# Design review: a minibinder for the putative N-acetyltransferase YjcF

The target is the putative N-acetyltransferase YjcF from Microbulbifer.

Target sequence: MAVLVRPADWQKEQESIRAIREAVFVQEQKVPADLEWDNLEESSQHFLVFNEGVAVGTGRLGKNGKIGRMAIKQSARGLGLGAQLLNCICDYAKQRGLFNIYLHAQQHAQGFYTRGGFIAEGEIFYEAGIPHIKMVRQLN

Starting binder: DKELEKFLKEFEENFKKLYEEFKKKLSKKETKRELERNIYELQNDFNIFGDTEKEKERSKKIKKLVKKMQKFIKENL

Predicted structure:
Amino acid sequence: MAVLVRPADWQKEQESIRAIREAVFVQEQKVPADLEWDNLEESSQHFLVFNEGVAVGTGRLGKNGKIGRMAIKQSARGLGLGAQLLNCICDYAKQRGLFNIYLHAQQHAQGFYTRGGFIAEGEIFYEAGIPHIKMVRQLN
Amino acid sequence: DKELEKFLKEFEENFKKLYEEFKKKLSKKETKRELERNIYELQNDFNIFGDTEKEKERSKKIKKLVKKMQKFIKENL
């Protein structure tokens, strides 16, 4: 059984995507459900990660190039799937001519994204009382 | 992992300060919700970690602090 990471069709596959985000963010992390859903799902490109035929991860790329809502189910962690998901999102963006992609990383988490080719840009800003930094990657 | 330990200590101190500030101005329900947003942001990136042994250890430390703060909310709000 192989790992598969691919773009997903939100209209057809939203149940799988919602189930993963529910399991990781709401059930495992105890995030209130109304904080998890921000109504940007229809305007975003979604992704699915499969391990041995089972959907275990997801991520989201906004029209403006923002990456977010990356989640891997607990049973599938430690297999390199987070990095593979990030790479898939970047490759998709490049193929679509979206050459400037970014995310808002918590300051202490920069190392993971730096390994993914992202570079810190600008000054630290605060979101929900936590220091963040914009991290960017140019794909051309 | 000196940088993470410093961050987590500062996060916990700030969390308790936020509790005291929100308690003065907000209802118990509103205070709970705002503190839960703070915890949510702490967890935002760490569910994809675990690709390296260092990342696994970082995730464990964060999860431990999250449980401690969730217990604090339950006991005080």

All structures and binding outcomes here are predicted by computation, not measured in a laboratory.

## Trial 1: F11V and E41I

With the starting binder as the baseline, F11V plus E41I greatly raises predicted affinity. The starting binder has no reliably modelled binding mode, so old contacts cannot be compared. Now V11 in helix 1 and I41 in helix 2 both rest against target I130. I41 also touches target E127 and hydrogen-bonds through its backbone to target Q106. Removing a negative charge near E127 while covering I130 plausibly helps, though neither substitution is tested alone. This variant becomes the template, the best design so far, on which further substitutions are made.

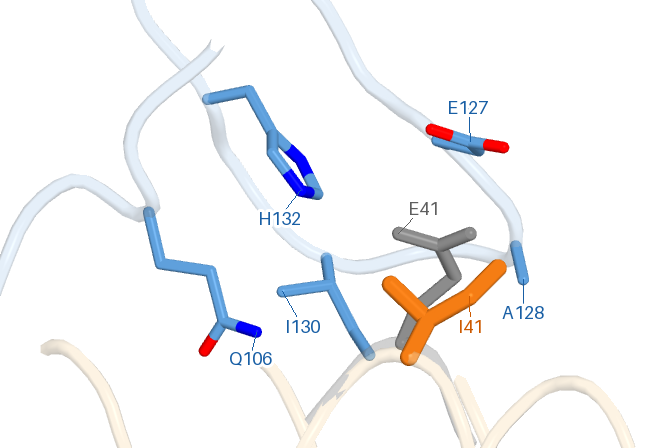
E41I near target Q106, E127 and I130, with the old side chain gray, the new one orange and target residues blue. Each close-up shows one of several predicted models, with close polar atoms joined by dashes; the text goes by what most predictions agree on, which may be fewer bonds.

## Trial 2: F7M and Q43S

With F7M and Q43S installed, the design is predicted to be an inferior binder. In helix 1, F7 spans target Q107, H108, I130 and P131, whereas methionine reaches only H108 and P131. In helix 2, S43 still touches target Q29 but lacks the glutamine's hydrogen bonding to it. Either loss could outweigh the contacts gained by binder E36 and Y40. The template stands.

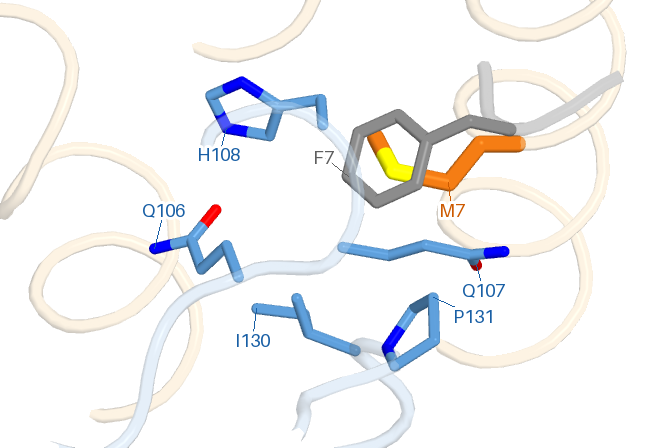
F7M beside target Q107, H108, I130 and P131.

## Trial 3: F7N and L42Y

For the variant with F7N and L42Y, predicted binding is far weaker than the template's. No dependable complex emerges, so only the old contacts offer clues. Asparagine is a small, polar replacement for a ring that covers target I130 and P131. Tyrosine may crowd helix 2 where the L42 backbone hydrogen-bonds to target Q106. Neither substitution is kept.

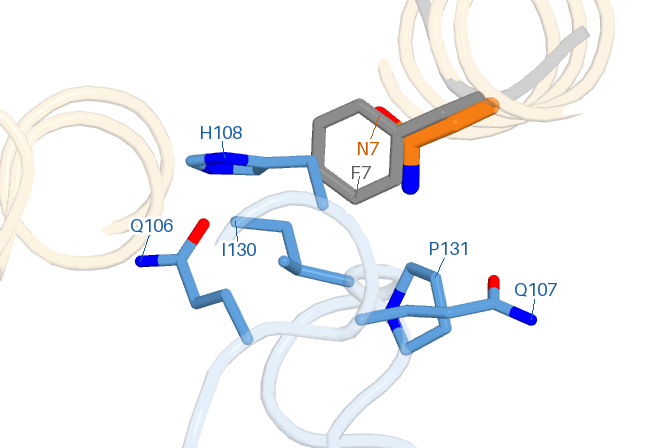
F7N with target Q107, H108, I130 and P131.

## Trial 4: L18R and N38S

Carrying L18R and N38S, the binder is expected to bind far better than the template. In helix 1, R18 preserves the leucine's contact with target A128 and adds a hydrogen bond to its backbone. In helix 2, S38 keeps the asparagine's hydrogen bond to that backbone but gives up its packing. This target loop appears to suit polar partners, although such modest changes do not fully explain so large a gain. Both substitutions enter the template.

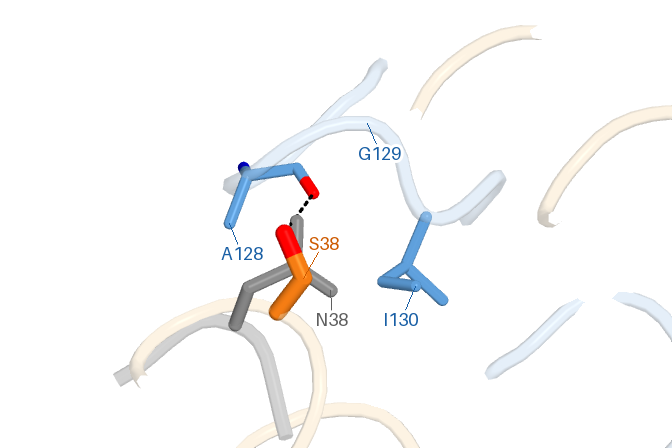
N38S next to target A128, G129 and I130.

## Trial 5: E10L and S38M

Following E10L and S38M, computed affinity decreases relative to the template. In helix 1, L10 still touches target Y126 but loses the glutamate's hydrogen bond to it and its contact with target P131. M38 lies along target A128, G129 and I130 without the serine's hydrogen bond, and binder R18 also loses its bond to A128. Nonpolar contact seems a poor exchange for these polar interactions, even with new hydrogen bonding from binder D45. The template is unchanged.

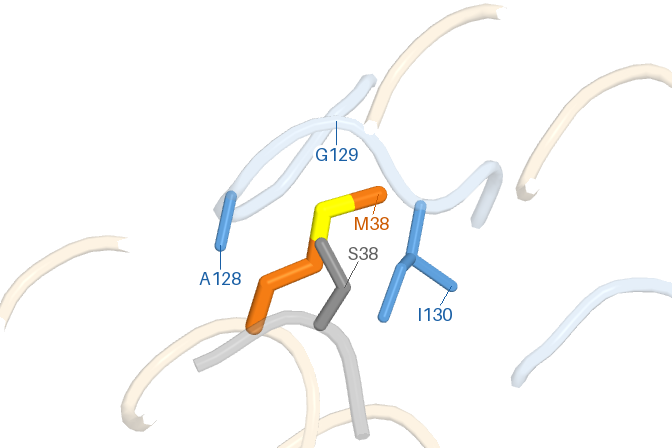
S38M alongside target A128, G129 and I130.

## Trial 6: V11L and L42E

V11L and L42E are predicted to leave the binder holding the target far less tightly. In the template, V11 and L42 both lean on target I130, while the variant cannot be placed with any certainty. A carboxylate against that hydrophobic side chain would be costly, and the larger leucine at position 11 may also fit poorly. Both substitutions are dropped.

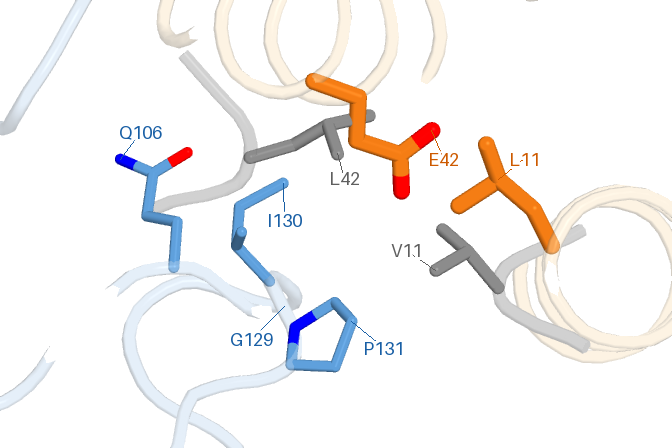
L42E and V11L around target Q106, G129, I130 and P131.

## Trial 7: F46L and F49M

Against the template, F46L with F49M raises predicted affinity. Both sit in the binder loop after helix 2. M49 retains the phenylalanine's contacts with target A109 and F112 but leaves H108. Position 46 stays marginal, grazing target H108 instead of Q29. Nearby, binder N44 gains a hydrogen bond to target Q29, D45 gains one to the target Q106 backbone, and Y40 reaches target P32. Shedding the rings may let the loop settle better, despite contacts lost by binder L4 and Q43. The pair joins the template.

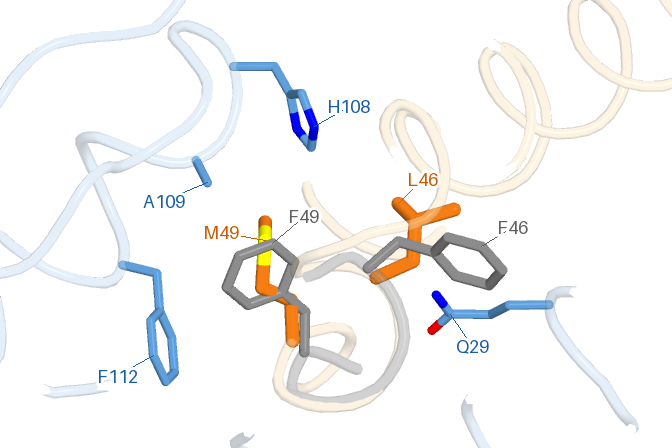
F49M and F46L with target Q29, H108, A109 and F112.

## Trial 8: D45I and N47D

With D45I and N47D in the binder loop, the design is modelled as a far inferior binder. I45 stays against target A109 and Y113 but forfeits hydrogen bonds to Y113 and the Q106 backbone. D47 still sits among target V24, A71 and R77, yet loses the asparagine's hydrogen bonds to Q29, M70, I72 and R77. Packing at these positions survives, which suggests that the polar network is what matters. The template is retained.

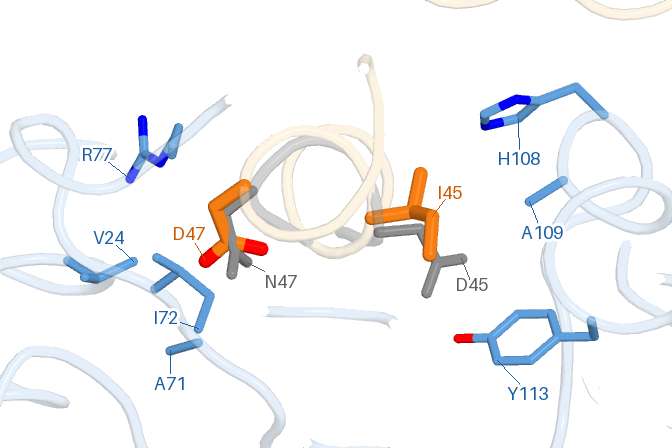
N47D and D45I among target V24, A71, I72, R77, A109 and Y113.

## Trial 9: E10Y and Y40L

The variant with E10Y and Y40L shows weaker computed binding than the template. Y10 touches target Y126 and P131 but lacks the glutamate's hydrogen bond to Y126, as L10 does in trial 5. In helix 2, Y40 covers target V31, P32 and L35, while leucine reaches only V31. The missing bond, the reduced hydrophobic cover or both may be responsible. Neither substitution carries forward.

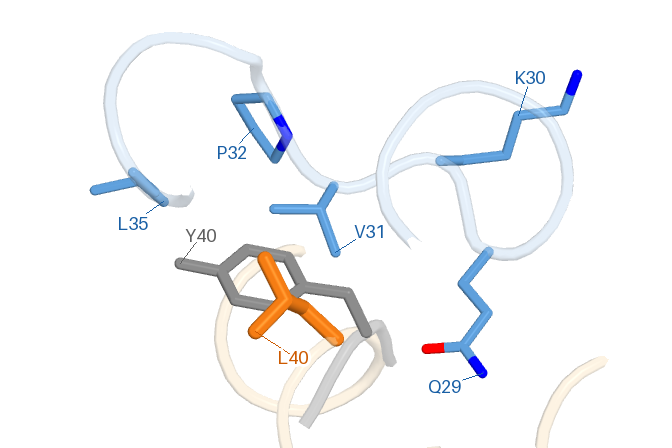
Y40L facing target V31, P32 and L35.

## Trial 10: N47D and D51E

Carrying N47D and D51E, the binder is predicted to bind worse than the template. D47 keeps a hydrogen bond to the target I72 backbone but loses those to Q29, M70 and R77. Unlike asparagine, aspartate has no side-chain hydrogen to donate. Further along the loop, E51 trades a hydrogen bond with the target G80 backbone for a salt bridge with target R115, which apparently cannot compensate. The template stays.

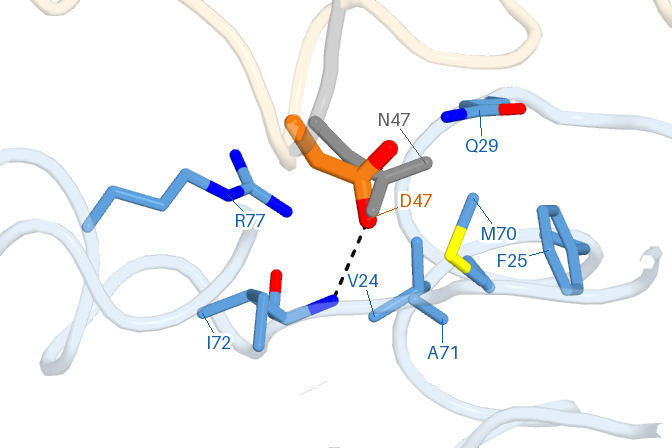
N47D amid target Q29, M70, A71, I72 and R77.

## Trial 11: N14H and L46F

After N14H and L46F, modelled affinity falls below the template's. In helix 1, N14 hydrogen-bonds to the target G129 backbone, whereas histidine only rests against G129 and Y126. The restored F46 finds no lasting target contact, and its neighbor N47 loses its hold on target M70 and A71. This fits the idea that a ring at 46 disturbs the loop, but N14H could equally be responsible. Both are set aside.

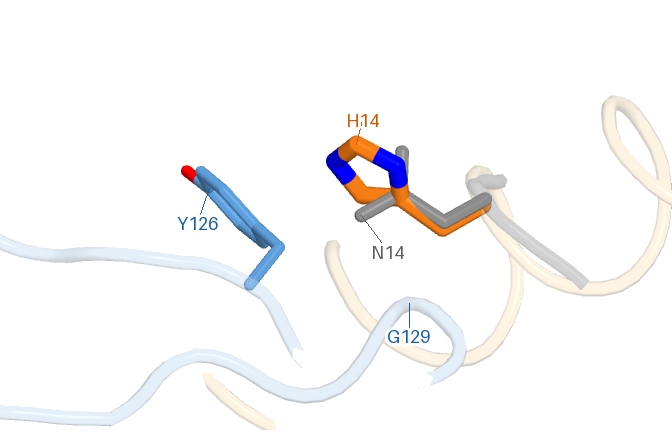
N14H beside target Y126 and G129.

## Trial 12: N47D and E55I

N47D and E55I are expected to leave the binder less tightly bound. Of the asparagine's network, D47 retains only the hydrogen bond to target I72 and packing against R77. In helix 3, I55 gives up the glutamate's salt bridge to target R115 and makes no stable contact in its place. Both losses plausibly contribute, despite a new salt bridge from binder R37 to target E127. The template holds.

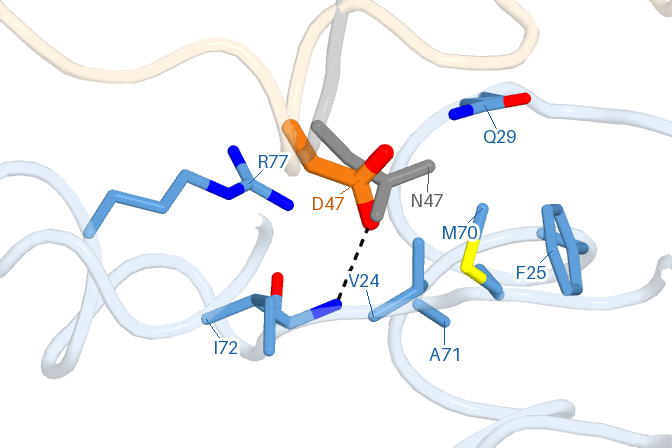
N47D with target V24, Q29, M70, I72 and R77.

## Trial 13: R18N and S38H

With the template as the baseline, R18N plus S38H keeps predicted affinity about level. N18 loses the arginine's interactions with target A128 and merely brushes G129. H38 preserves the serine's hydrogen bond to the A128 backbone and adds packing there, while binder R37 pairs with target E127. These gains may offset the loss at 18, and position 38 appears to accept a larger side chain that still hydrogen-bonds. With no clear gain, the template remains.

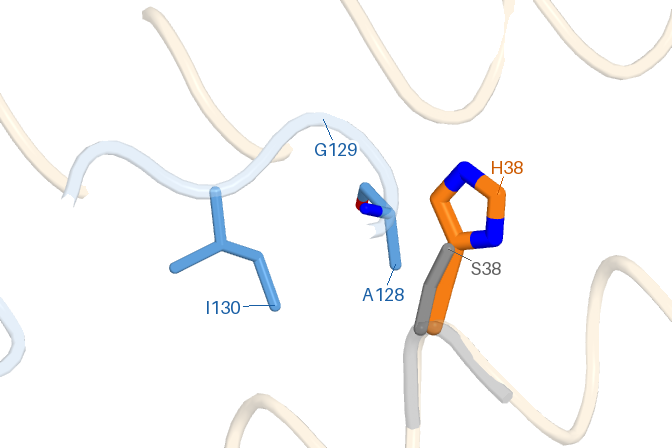
S38H near target A128, G129 and I130.

## Trial 14: I41R and N44R

With I41R and N44R installed, the design is computed to be a roughly equivalent binder. R41 keeps the isoleucine's contacts, reaches target H132 and forms a salt bridge with target E127. In the binder loop, R44 exchanges a hydrogen bond to target Q29 for contact with target F25 and a salt bridge to target E36, but approaches the positive target R69. That repulsion, with hydrogen bonds lost by binder D45 and N47, may cancel the gains. The pair is not adopted.

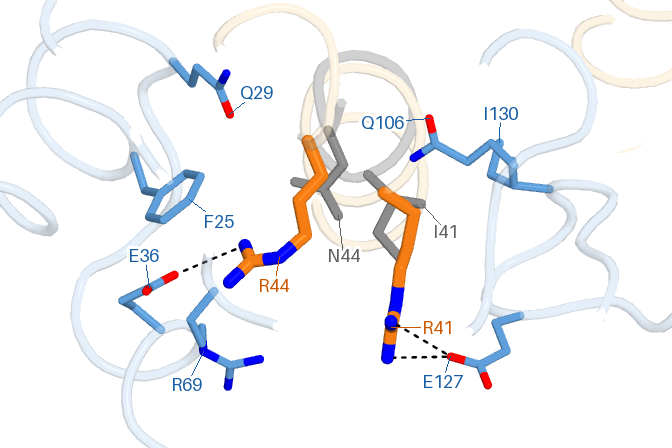
I41R and N44R with target F25, Q29, E36, R69, E127 and I130.

## Trial 15: N47E and I48L

For the variant with N47E and I48L, predicted binding is weaker than the template's. The longer E47 still hydrogen-bonds to target Q29 but no longer to the M70 and I72 backbone or to R77. Next in the loop, L48 keeps target M70 and F112 while exchanging Y113 for G82. Binder N44 and D45 also lose hydrogen bonds, suggesting a poorer fit across the loop. The template is unchanged.

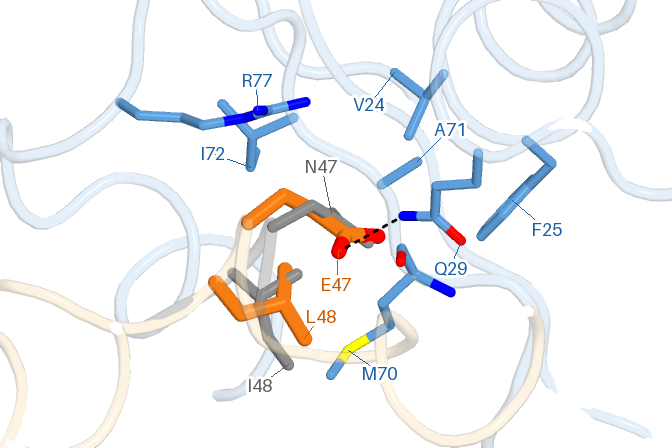
N47E and I48L near target V24, Q29, M70, I72 and R77.

## Trial 16: N47V and R58L

Carrying N47V and R58L, the binder is modelled to bind worse than the template. V47 nestles against target V24, F25, Q29, A71 and R77, and its backbone bonds to I72 and R77, but its side chain cannot hydrogen-bond to Q29 or M70. In helix 3, L58 touches target H108 without the arginine's bond to that residue's backbone. Again, packing seems unable to replace polar contacts. Neither substitution is kept.

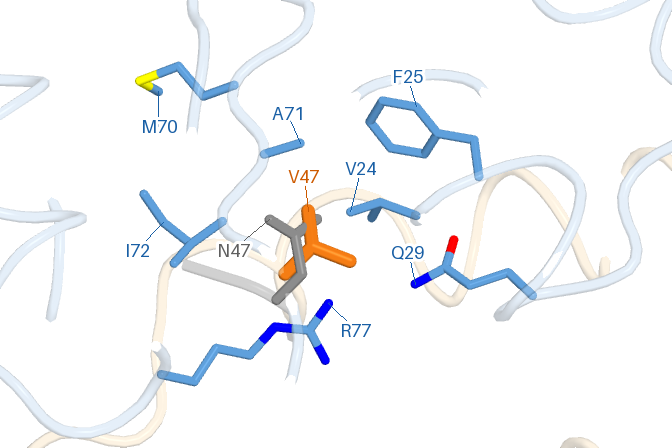
N47V among target V24, F25, Q29, A71, I72 and R77.

## Trial 17: Y40E and R58H

Following Y40E and R58H, predicted affinity drops relative to the template. E40 retains target V31 but loses P32 and L35, and brings a charge to a hydrophobic patch. The shorter H58 only skims target H108, without the arginine's hydrogen bond. These losses echo trials 9 and 16, though their shares cannot be separated. The template stands.

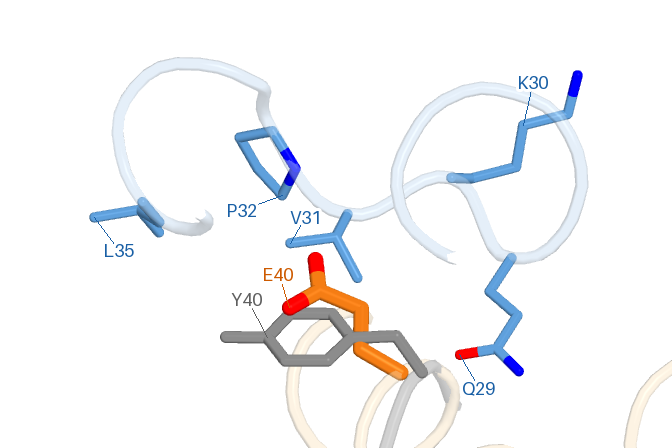
Y40E opposite target V31, P32 and L35.

## Trial 18: I41L and I48E

I41L and I48E are predicted to leave the binder attached less tightly. L41 keeps target Q106 and E127 but loses I130. E48 abandons the hydrophobic site formed by target M70, F112 and Y113 for a salt bridge with target R77. The binder shifts on the target, and its Y40, N44 and D45 lose contacts. Avoiding burial of the new charge may drive that movement. Neither substitution is adopted.

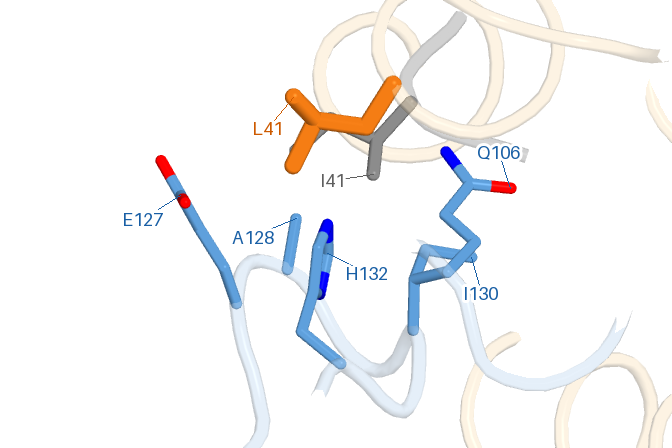
I41L beside target Q106, E127 and I130.

## The best design and what the target wants

The best design overall is the template from trial 7, carrying F11V, L18R, N38S, E41I, F46L and F49M. It is predicted to bind far better than the starting binder, with a confidently modelled interface.

Final binder: DKELEKFLKEVEENFKKRYEEFKKKLSKKETKRELERSIYILQNDLNIMGDTEKEKERSKKIKKLVKKMQKFIKENL

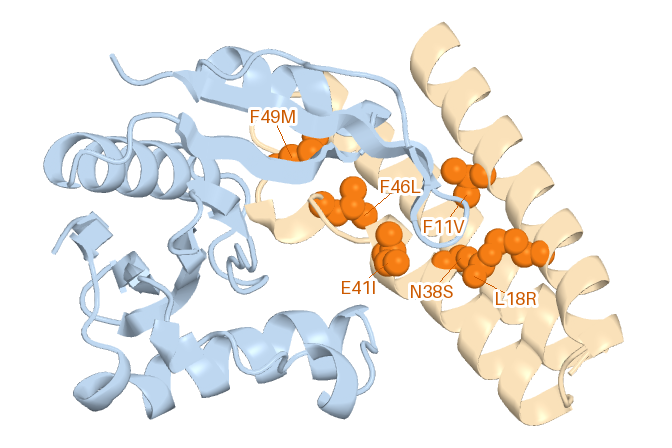
The final complex, with the target pale blue, the binder pale orange and side chains that differ from the start as orange spheres.

Because substitutions come in pairs, preferences at single positions are inferences. The predictions favor a hydrophobic cluster of binder F7, V11, I41 and L42 around target I130, and a broad aromatic side chain at 40 over target V31, P32 and L35. Arginine at 41, which keeps the I130 contact, is tolerated alongside N44R. Beside this cluster, hydrogen-bonding side chains are preferred: E10 for target Y126, N14 for target G129, and R18 with S38 for target A128, where N18 with H38 does about as well.

In the binder loop, the predictions favor D45 for target Q106 and Y113, and asparagine at 47 for target Q29 and the M70 and I72 backbone. Every variant replacing N47 fares worse. Hydrophobic I48 and M49 suit the surface around target F112, with leucine at 46. In helix 3, E55 and R58 supply polar partners for target R115 and H108.

The predictions argue against acidic residues at binder positions 40, 42, 47 and 48, against removing the rings at 7 and 40, and against trading hydrogen bonds for nonpolar bulk. A new salt bridge is no assurance of better predicted binding when existing contacts are lost along the way.